The target is a DUF3783 domain-containing protein from Ruminococcus, possibly a single domain of it, with this sequence: MKELAMFYNFSDERFRKAKFALMPLKIQVKKVEKEDFNQPIGFLAGIKGVEPAAEKFDGDGFDEEMIVMHNFTNKTIDSLIKALNKCGVGRVPLKAVITPTSKDWDSLTLIKALKADHEEMLKKLKMKS

Its binding site spans helices, strands and loops. Met69, Ile77, Ile81 and Val97 offer one hydrophobic surface, and Met121, Leu122 and Leu125 another. Charged residues at the site include Asp78, Arg91, Lys95 and Asp117.

The starting design is a helical minibinder of 87 residues: MEEEEETEEEREERERAYAVLARLILFIENEYSDEEYAVFKRLADLIESSGRPSKKIVREVFEFMMEKGASAESLEELLKELEEALQ

Co-folded model of the target and the binder:
């Protein structure tokens, strides 16, 4: 079972830098195209039992860079962050791991949930500082 | 050495606990300084190295952060407490 990182809306140059930086870590890399934004992310990641949607996505989508990680450990997440910094891609604010709940969401649902969760955590954690 | 067998429900629960920990790692990396990230990563490594992250431990970490904050000083305090508990 190998770690998989799915990349959204990266330019060809930035995607190539990331792909080469992650290769020594044995992290599989996949680019998700807009026509697949309506697919369950678990299907895109190859999770057994997650079925594809029949239709291709033809809406506006989203333009933000995002990385969705499958089968990552805490150590592998850190390795990805360090590799992206070293290769010059730098920080990518929208990163998520696939969970038993989110595996059935499409990417449009995921990015909305990710942004909402960030806002909630900001309120809960930074209000105490 | 063989691990004890896990039910599917127990596996999913552990995966959800890991997901919460991973979410906190990513949040701290985005919103806090490199110093705070480094301390939190050491904490996360300790939790993971203890076997498997549990829902209870991750919940206690989150509750500590909500009560005491996630400054480097606060996270170092939590790290020390966790290290002592694992002795």
């Amino acid at each position: 079972m190998k770690e998989l990182a799915m990349f959204y809306n990266f330019s060809d140059e930035r995607f190539r830098k990331a792909k080469f930086a992650l290769m020594p870590l044995k992290i599989q890399v996949k680019k998700v195209e807009k026509e697949d934004f309506n697919q369950p992310i678990g299907f895109l990641a190859g999770i057994k039992g997650v079925e594809p949607a029949a239709e291709k996505f033809d809406g506006d989508g989203f333009d933000e860079e995002m990385i969705v990680m499958h089968n990552f450990t805490n150590k592998t997440i850190d390795s990805l962050i360090k590799a992206l910094n070293k290769c010059g891609v730098g920080r990518v604010p929208l990163k998520a791991v696939i969970t038993p709940t989110s595996k059935d969401w499409d990417s449009l649902t995921l990015i909305k949930a990710l942004k909402a969760d960030h806002e909630e955590m900001l309120k809960k954690l930074k209000m105490k500082s | 050495m063989e691990e004890e067998e896990e039910t599917e429900e127990e596996r999913e629960e552990r995966e959800r606990a890991y997901a919460v920990l991973a979410r906190l790692i990513l949040f701290i990396e985005n919103e806090y300084s490199d110093e705070e990230y480094a301390v939190f990563k050491r904490l996360a490594d300790l939790i993971e190295s203890s076997g498997r992250p549990s829902k209870k431990i991750v919940r206690e970490v989150f509750e500590f952060m909500m009560e005491k904050g996630a400054s480097a000083e606060s996270l170092e305090e939590l790290l020390k407490e966790l290290e002592e508990a694992l002795q």

Its first helix supplies most of the contacts, supported by the second and third. All structures and binding effects described here are inferred by computation, not observed in experiments. Each design is made from, and compared with, the best so far, called the incumbent. Mutations are always in the binder.

Design 1 changes Phe27 to Gln and Glu29 to Tyr, both in the first helix, and ranks far lower. In the incumbent, Phe27 lies against target His118, Met121, Leu122 and Leu125, while Glu29 forms a salt bridge with target Lys95. The variant cannot be placed reliably, so lost hydrophobic contact and charge pairing are only likely causes.

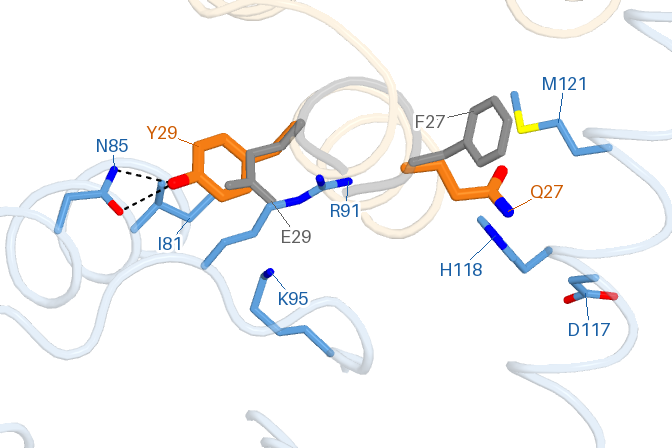
Glu29 to Tyr and Phe27 to Gln near target Arg91, Lys95, His118 and Met121, with old side chains gray, new ones orange and target residues blue. Only one of the repeated predictions is pictured each time, with dashes for its possible hydrogen bonds; the text follows the consensus of the predictions, so the two can differ.

Design 2 changes Tyr18 to Arg and Met66 to Glu, and predicted binding is improved. In the first helix, Tyr18 only grazes target Asn74, whereas arginine hydrogen-bonds to the backbone of target Phe72. Position 66, in the third helix, keeps its contact with target Lys124. The new bond may outweigh lost contacts with target Thr99 and Pro100, although neither mutation is isolated. Both are carried forward.

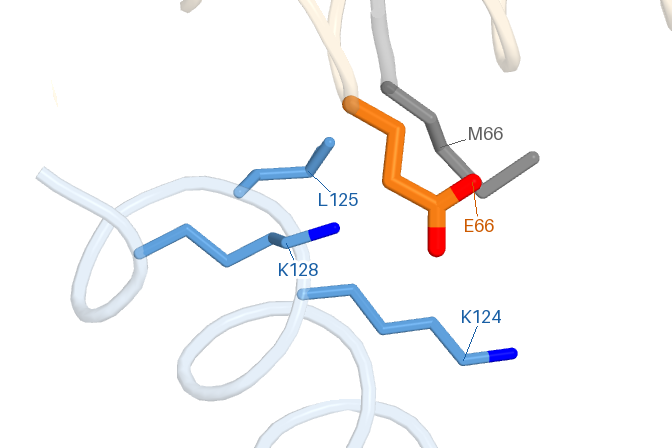
Met66 to Glu beside target Lys124, Leu125 and Lys128.

Design 3, with Ile25 to Val and Phe27 to Glu, ranks far lower. The shorter valine scarcely reaches target Asn74. Glu27 hydrogen-bonds to target His118 but gives up Leu122 and Leu125. As with glutamine earlier, a polar group seems a poor substitute for a ring on this hydrophobic patch.

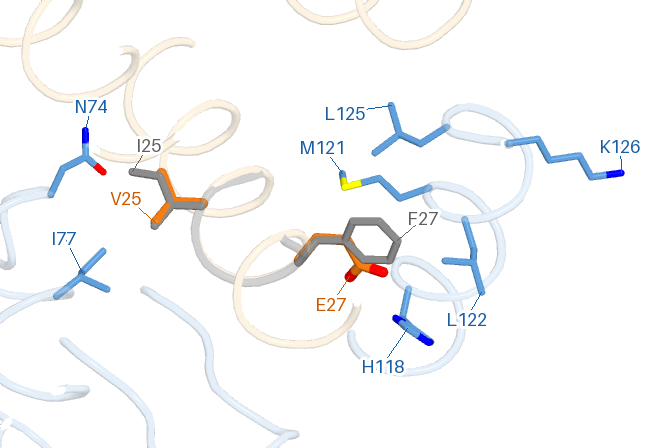
Phe27 to Glu and Ile25 to Val with target Asn74, His118, Leu122 and Leu125.

Design 4 combines Arg16 to Glu, Leu26 to Phe and Ala44 to Arg. It ranks higher and becomes the incumbent. Positions 16 and 44 previously lacked stable partners. Now Glu16 hydrogen-bonds to target Thr101, and Arg44 reaches from the second helix to touch target Asn74 and pair with Asp78. Phe26 retains leucine's contacts with target Met69 and Lys95 and adds Ile77, Ile81, Ala96 and Val97, suggesting that the larger ring fills the space better. Any of these gains could contribute.

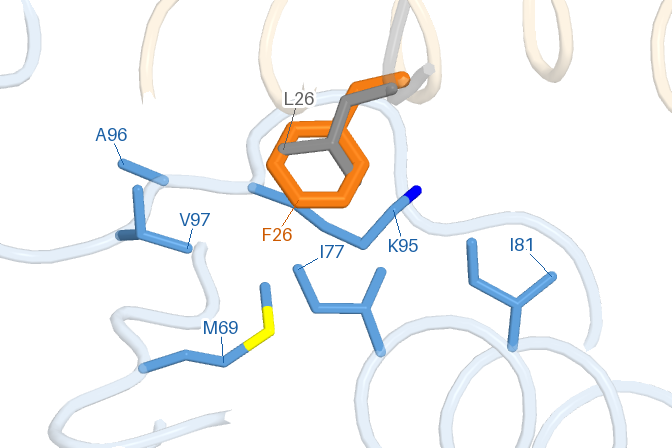
Leu26 to Phe among target Met69, Ile77, Ile81, Lys95, Ala96 and Val97.

Design 5 introduces Ala19 to Met, Phe26 to Tyr and Glu48 to Pro. Predicted binding is greatly reduced, and no dependable model of the complex emerges. Tyrosine would bring a hydroxyl into the largely nonpolar surroundings of Phe26, and proline, lacking a backbone amide hydrogen, could disrupt the second helix.

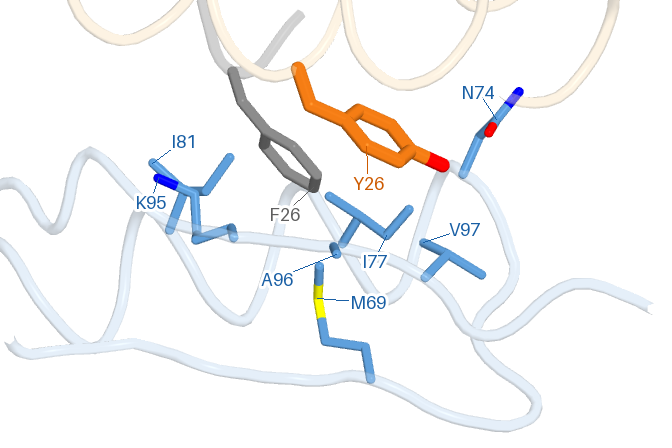
Phe26 to Tyr with target Met69, Ile77, Ile81 and Val97.

Design 6 changes Tyr32 to Arg and Lys41 to Met, and ranks lower. Loop residue 32 moves from target Lys126 to Met127, and binder Phe27 and Glu31 also lose interactions with Lys126. Met41 still touches target Asp78 but cannot complement its charge. Either effect may matter.

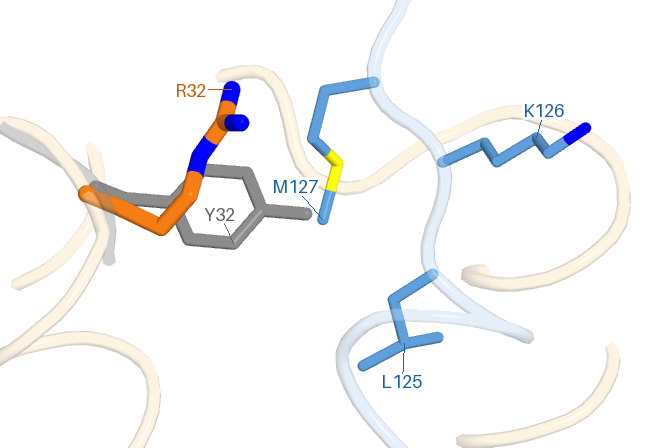
Tyr32 to Arg beside target Leu125, Lys126 and Met127.

Design 7, with Ala22 to Ser and Lys41 to Arg, leaves predicted binding essentially unchanged. Serine remains small and stays against target Val97, while arginine preserves the positive charge beside target Asp78. These conservative mutations appear tolerated, but neither is kept.

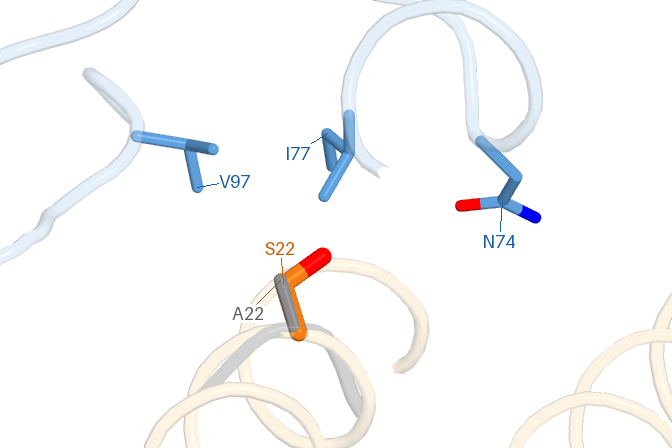
Ala22 to Ser near target Asn74, Ile77 and Val97.

Design 8 carries Glu15 to Asn, Glu16 to Asp and Glu66 to Gln, and predicted binding is reduced. Asp16 keeps its charge but loses the hydrogen bonds to target Thr101, probably because it is one carbon shorter. Gln66 loses contact with target Lys128, while Asn15 still meets target Pro100. Even a mutation that conserves charge can put a partner out of reach.

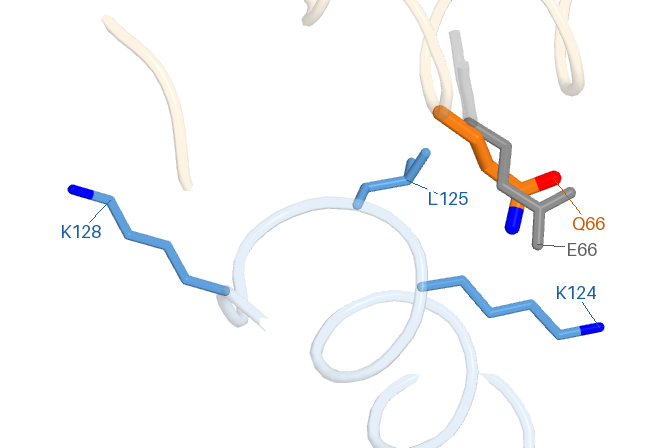
Glu66 to Gln beside target Lys124, Leu125 and Lys128.

Design 9 changes Tyr37 to Pro, Glu48 to Tyr and Phe62 to Arg, and ranks far lower. In the incumbent, Tyr37 rests on target Ile81, and Phe62 on target Lys124 and Leu125. The variant's placement is uncertain, but removing both rings and putting proline in the second helix could harm the interface and the fold together.

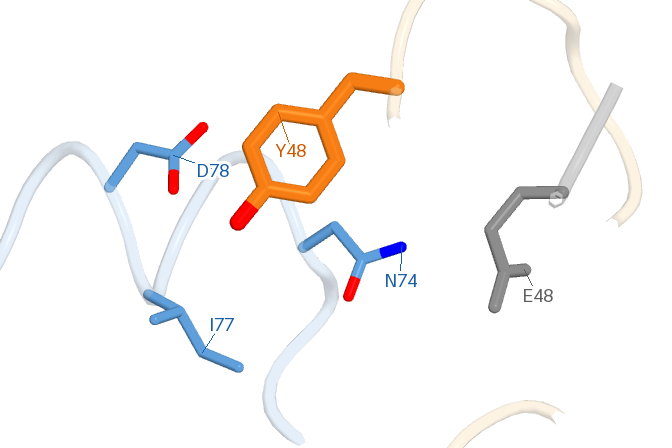
Glu48 to Tyr near target Asn74, Ile77 and Asp78, with the variant overlaid on the earlier design's pose.

Design 10 combines Arg18 to Phe, Ala19 to Arg and Met65 to Asp, and ranks lower. Phe18 gains contact with target Thr73, Ile77 and Val97, and Arg19 settles against target Thr99 and Pro100. However, Asp65 abandons target Leu125, and binder Glu12, Glu15 and Glu16 lose interactions at target Pro100 and Thr101. The new contacts apparently do not repay these losses.

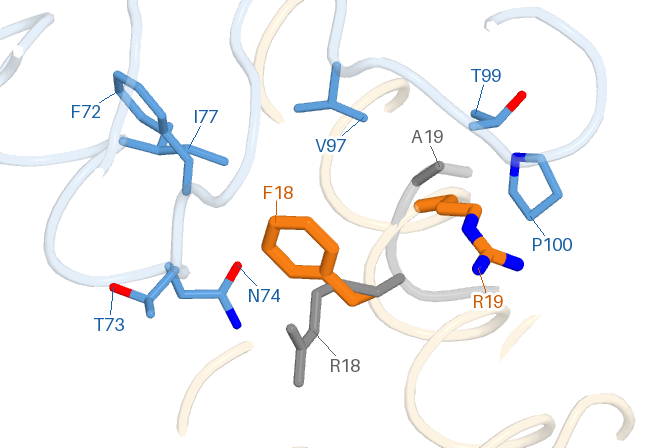
Arg18 to Phe and Ala19 to Arg with target Thr73, Ile77, Val97, Thr99 and Pro100.

In design 11, Leu24 to Lys and Phe62 to Leu sharply reduce predicted binding. Lys24 still meets target Met121, but brings a charge to a nonpolar neighbor. Leu62 does not maintain the ring's contacts with target Lys124 and Leu125, which suggests that position 62 needs size as well as hydrophobicity.

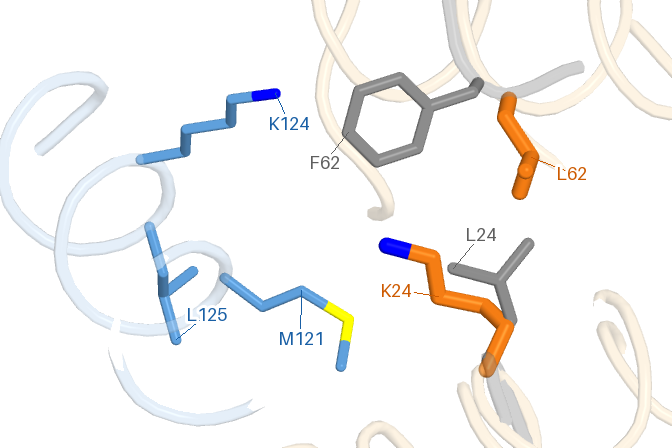
Leu24 to Lys and Phe62 to Leu beside target Met121, Lys124 and Leu125.

Design 12 introduces Arg23 to Ala, Asn30 to Pro and Tyr32 to Trp, and ranks far lower. Alanine removes the salt bridge to target Asp117. Proline forfeits hydrogen bonds to target Arg91 and Pro93 and may distort the end of the first helix, where binder Glu31 loses target His118. Residue 32 shifts from target Lys126 to Leu125. The costs cannot be separated.

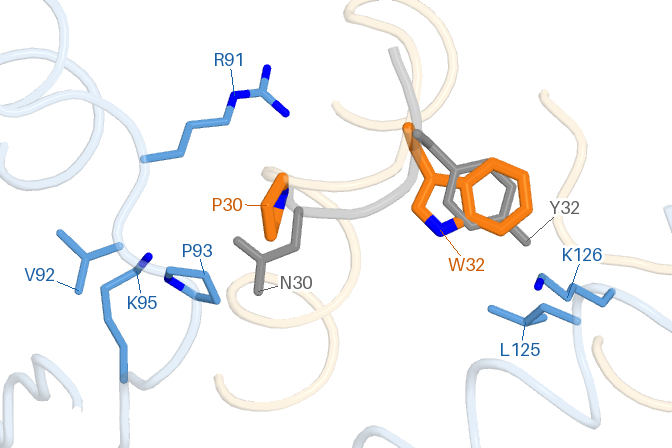
Asn30 to Pro and Tyr32 to Trp with target Arg91, Pro93, Leu125 and Lys126.

Design 13 carries Arg23 to Asn, Asn30 to Asp and Tyr37 to Val, and predicted binding is greatly reduced. Asp30 gains a salt bridge with target Arg91. Meanwhile, Asn23 trades the bridge to target Asp117 for contacts with Ala96 and the Val97 backbone, and the small Val37 falls short of target Ile81. Those losses may dominate.

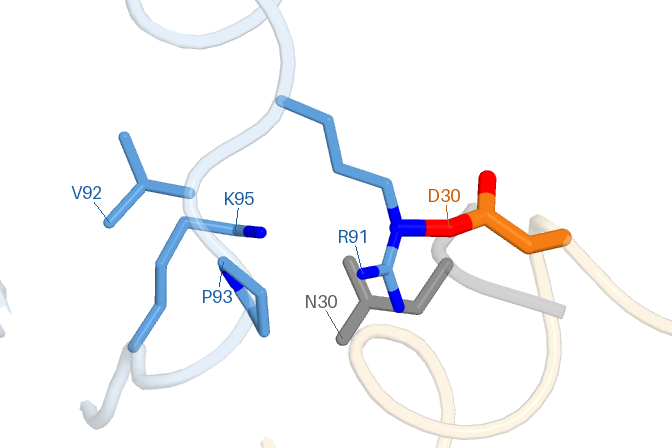
Asn30 to Asp near target Arg91, Val92, Pro93 and Lys95.

Design 14 changes Ile25 to Leu, Asn30 to Asp and Glu48 to Asp. It ranks higher, and all three are carried forward. Asp30 exchanges asparagine's hydrogen bonds for a salt bridge with target Arg91 and contact with His118, while positions 25 and 48 remain marginal to the interface. The charge pair is a plausible, though unisolated, source of the gain. Its presence here also suggests that design 13 suffers from its mutations at 23 or 37.

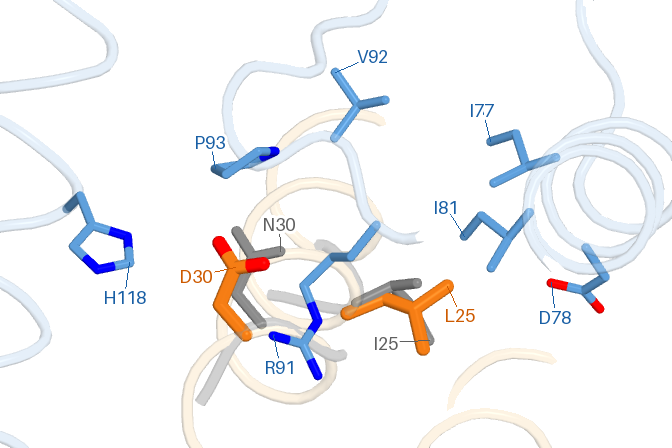
Asn30 to Asp and Ile25 to Leu with target Ile77, Asp78, Arg91 and His118.

Design 15, with Arg18 to Ile, Leu24 to Ala and Glu29 to Ile, ranks lower. Ile29 keeps contact with target Ile81 and Arg91 but cannot pair with Lys95. Ala24 hardly reaches target Met121, and binder Phe62 loses target Lys124 and Leu125, so Leu24 may help support that cluster. Position 18 stays peripheral.

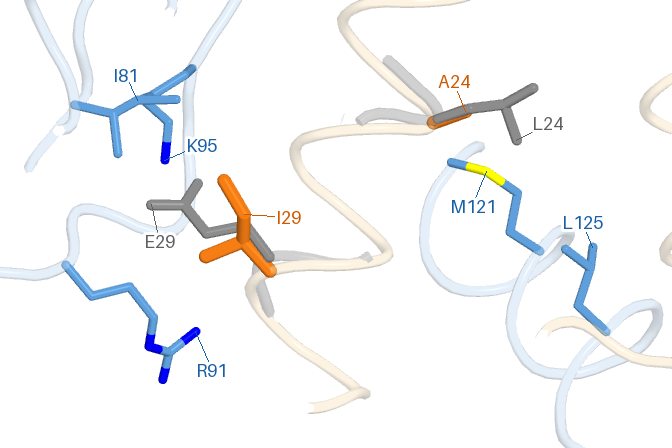
Glu29 to Ile and Leu24 to Ala with target Ile81, Arg91, Lys95 and Met121.

Design 16 combines Glu12 to Leu, Phe26 to Tyr and Glu66 to Tyr, and predicted binding is sharply reduced. Each new side chain retains its predecessor's partners, so these contacts do not explain the drop, although binder Glu29 and Asp30 lose packing against target Arg91. Tyr26 is shared with design 5, making the cost of burying its hydroxyl a reasonable suspect.

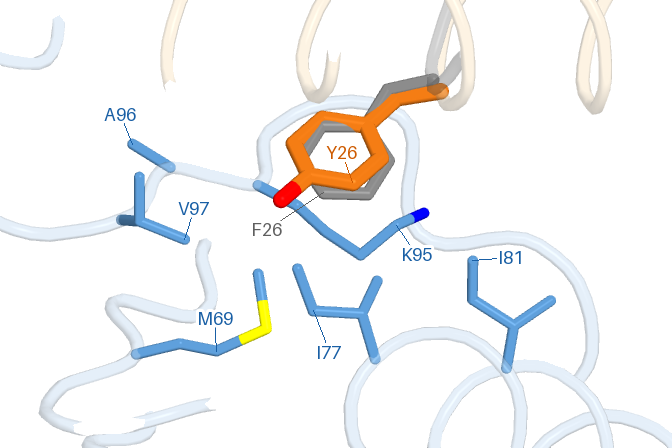
Phe26 to Tyr among target Met69, Ile77, Ile81 and Lys95.

Design 17 changes Glu16 to Ile, Glu31 to Trp and Phe62 to Lys, and ranks far lower. Isoleucine cannot reproduce the hydrogen bonds to target Thr99 and Thr101. Trp31 holds target His118 and Leu122 but releases Lys126. Lys62 loses target Lys124 and Leu125, perhaps partly through repulsion between the lysines.

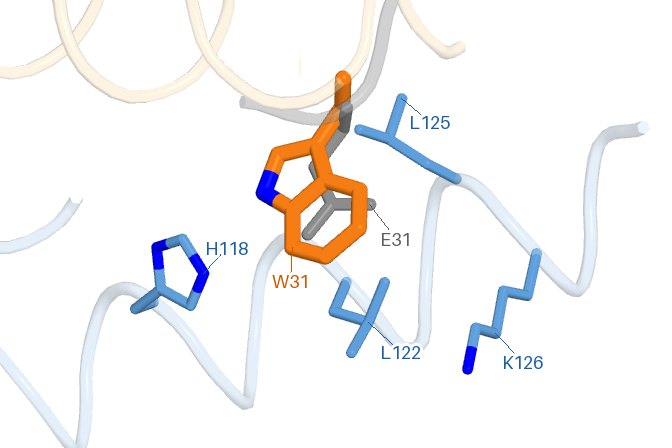
Glu31 to Trp beside target His118, Leu122, Leu125 and Lys126.

The best overall is design 14, which ranks far higher than the start and has a confidently predicted interface. It carries Arg16 to Glu, Tyr18 to Arg, Ile25 to Leu, Leu26 to Phe, Asn30 to Asp, Ala44 to Arg, Glu48 to Asp and Met66 to Glu.

Its sequence is: MEEEEETEEEREEREEARAVLARLLFFIEDEYSDEEYAVFKRLRDLIDSSGRPSKKIVREVFEFMEEKGASAESLEELLKELEEALQ

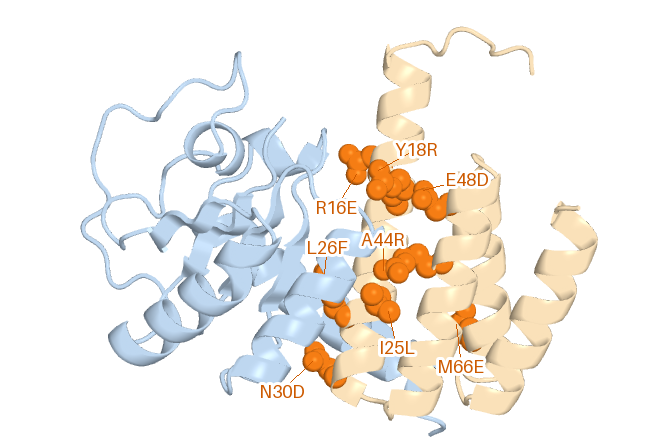
The final complex, with the target pale blue, the binder pale orange and side chains that differ from the start as orange spheres.

Because the mutations come in groups, preferences at single positions remain inferences. The predictions favor a first helix anchored by two phenylalanines, Phe26 against target Met69, Ile77 and Ile81, and Phe27 against target His118, Met121, Leu122 and Leu125. Bulky hydrophobic side chains support both, with binder Tyr37 at the first patch and Leu24, Phe62 and Met65 at the second.

Around these anchors, the predictions favor complementary charges: binder Arg23 with target Asp117, Glu29 with Lys95, Asp30 with Arg91, and Arg44 with Asp78. Glutamate suits binder position 16, where it reaches target Thr99 and Thr101, and position 31, where it engages target His118 and Lys126. The changes predicted to be best avoided are polar groups at 26 or 27, even a tyrosine hydroxyl, smaller or charged replacements for the supporting hydrophobic residues, loss of the salt bridges, and proline within the helices.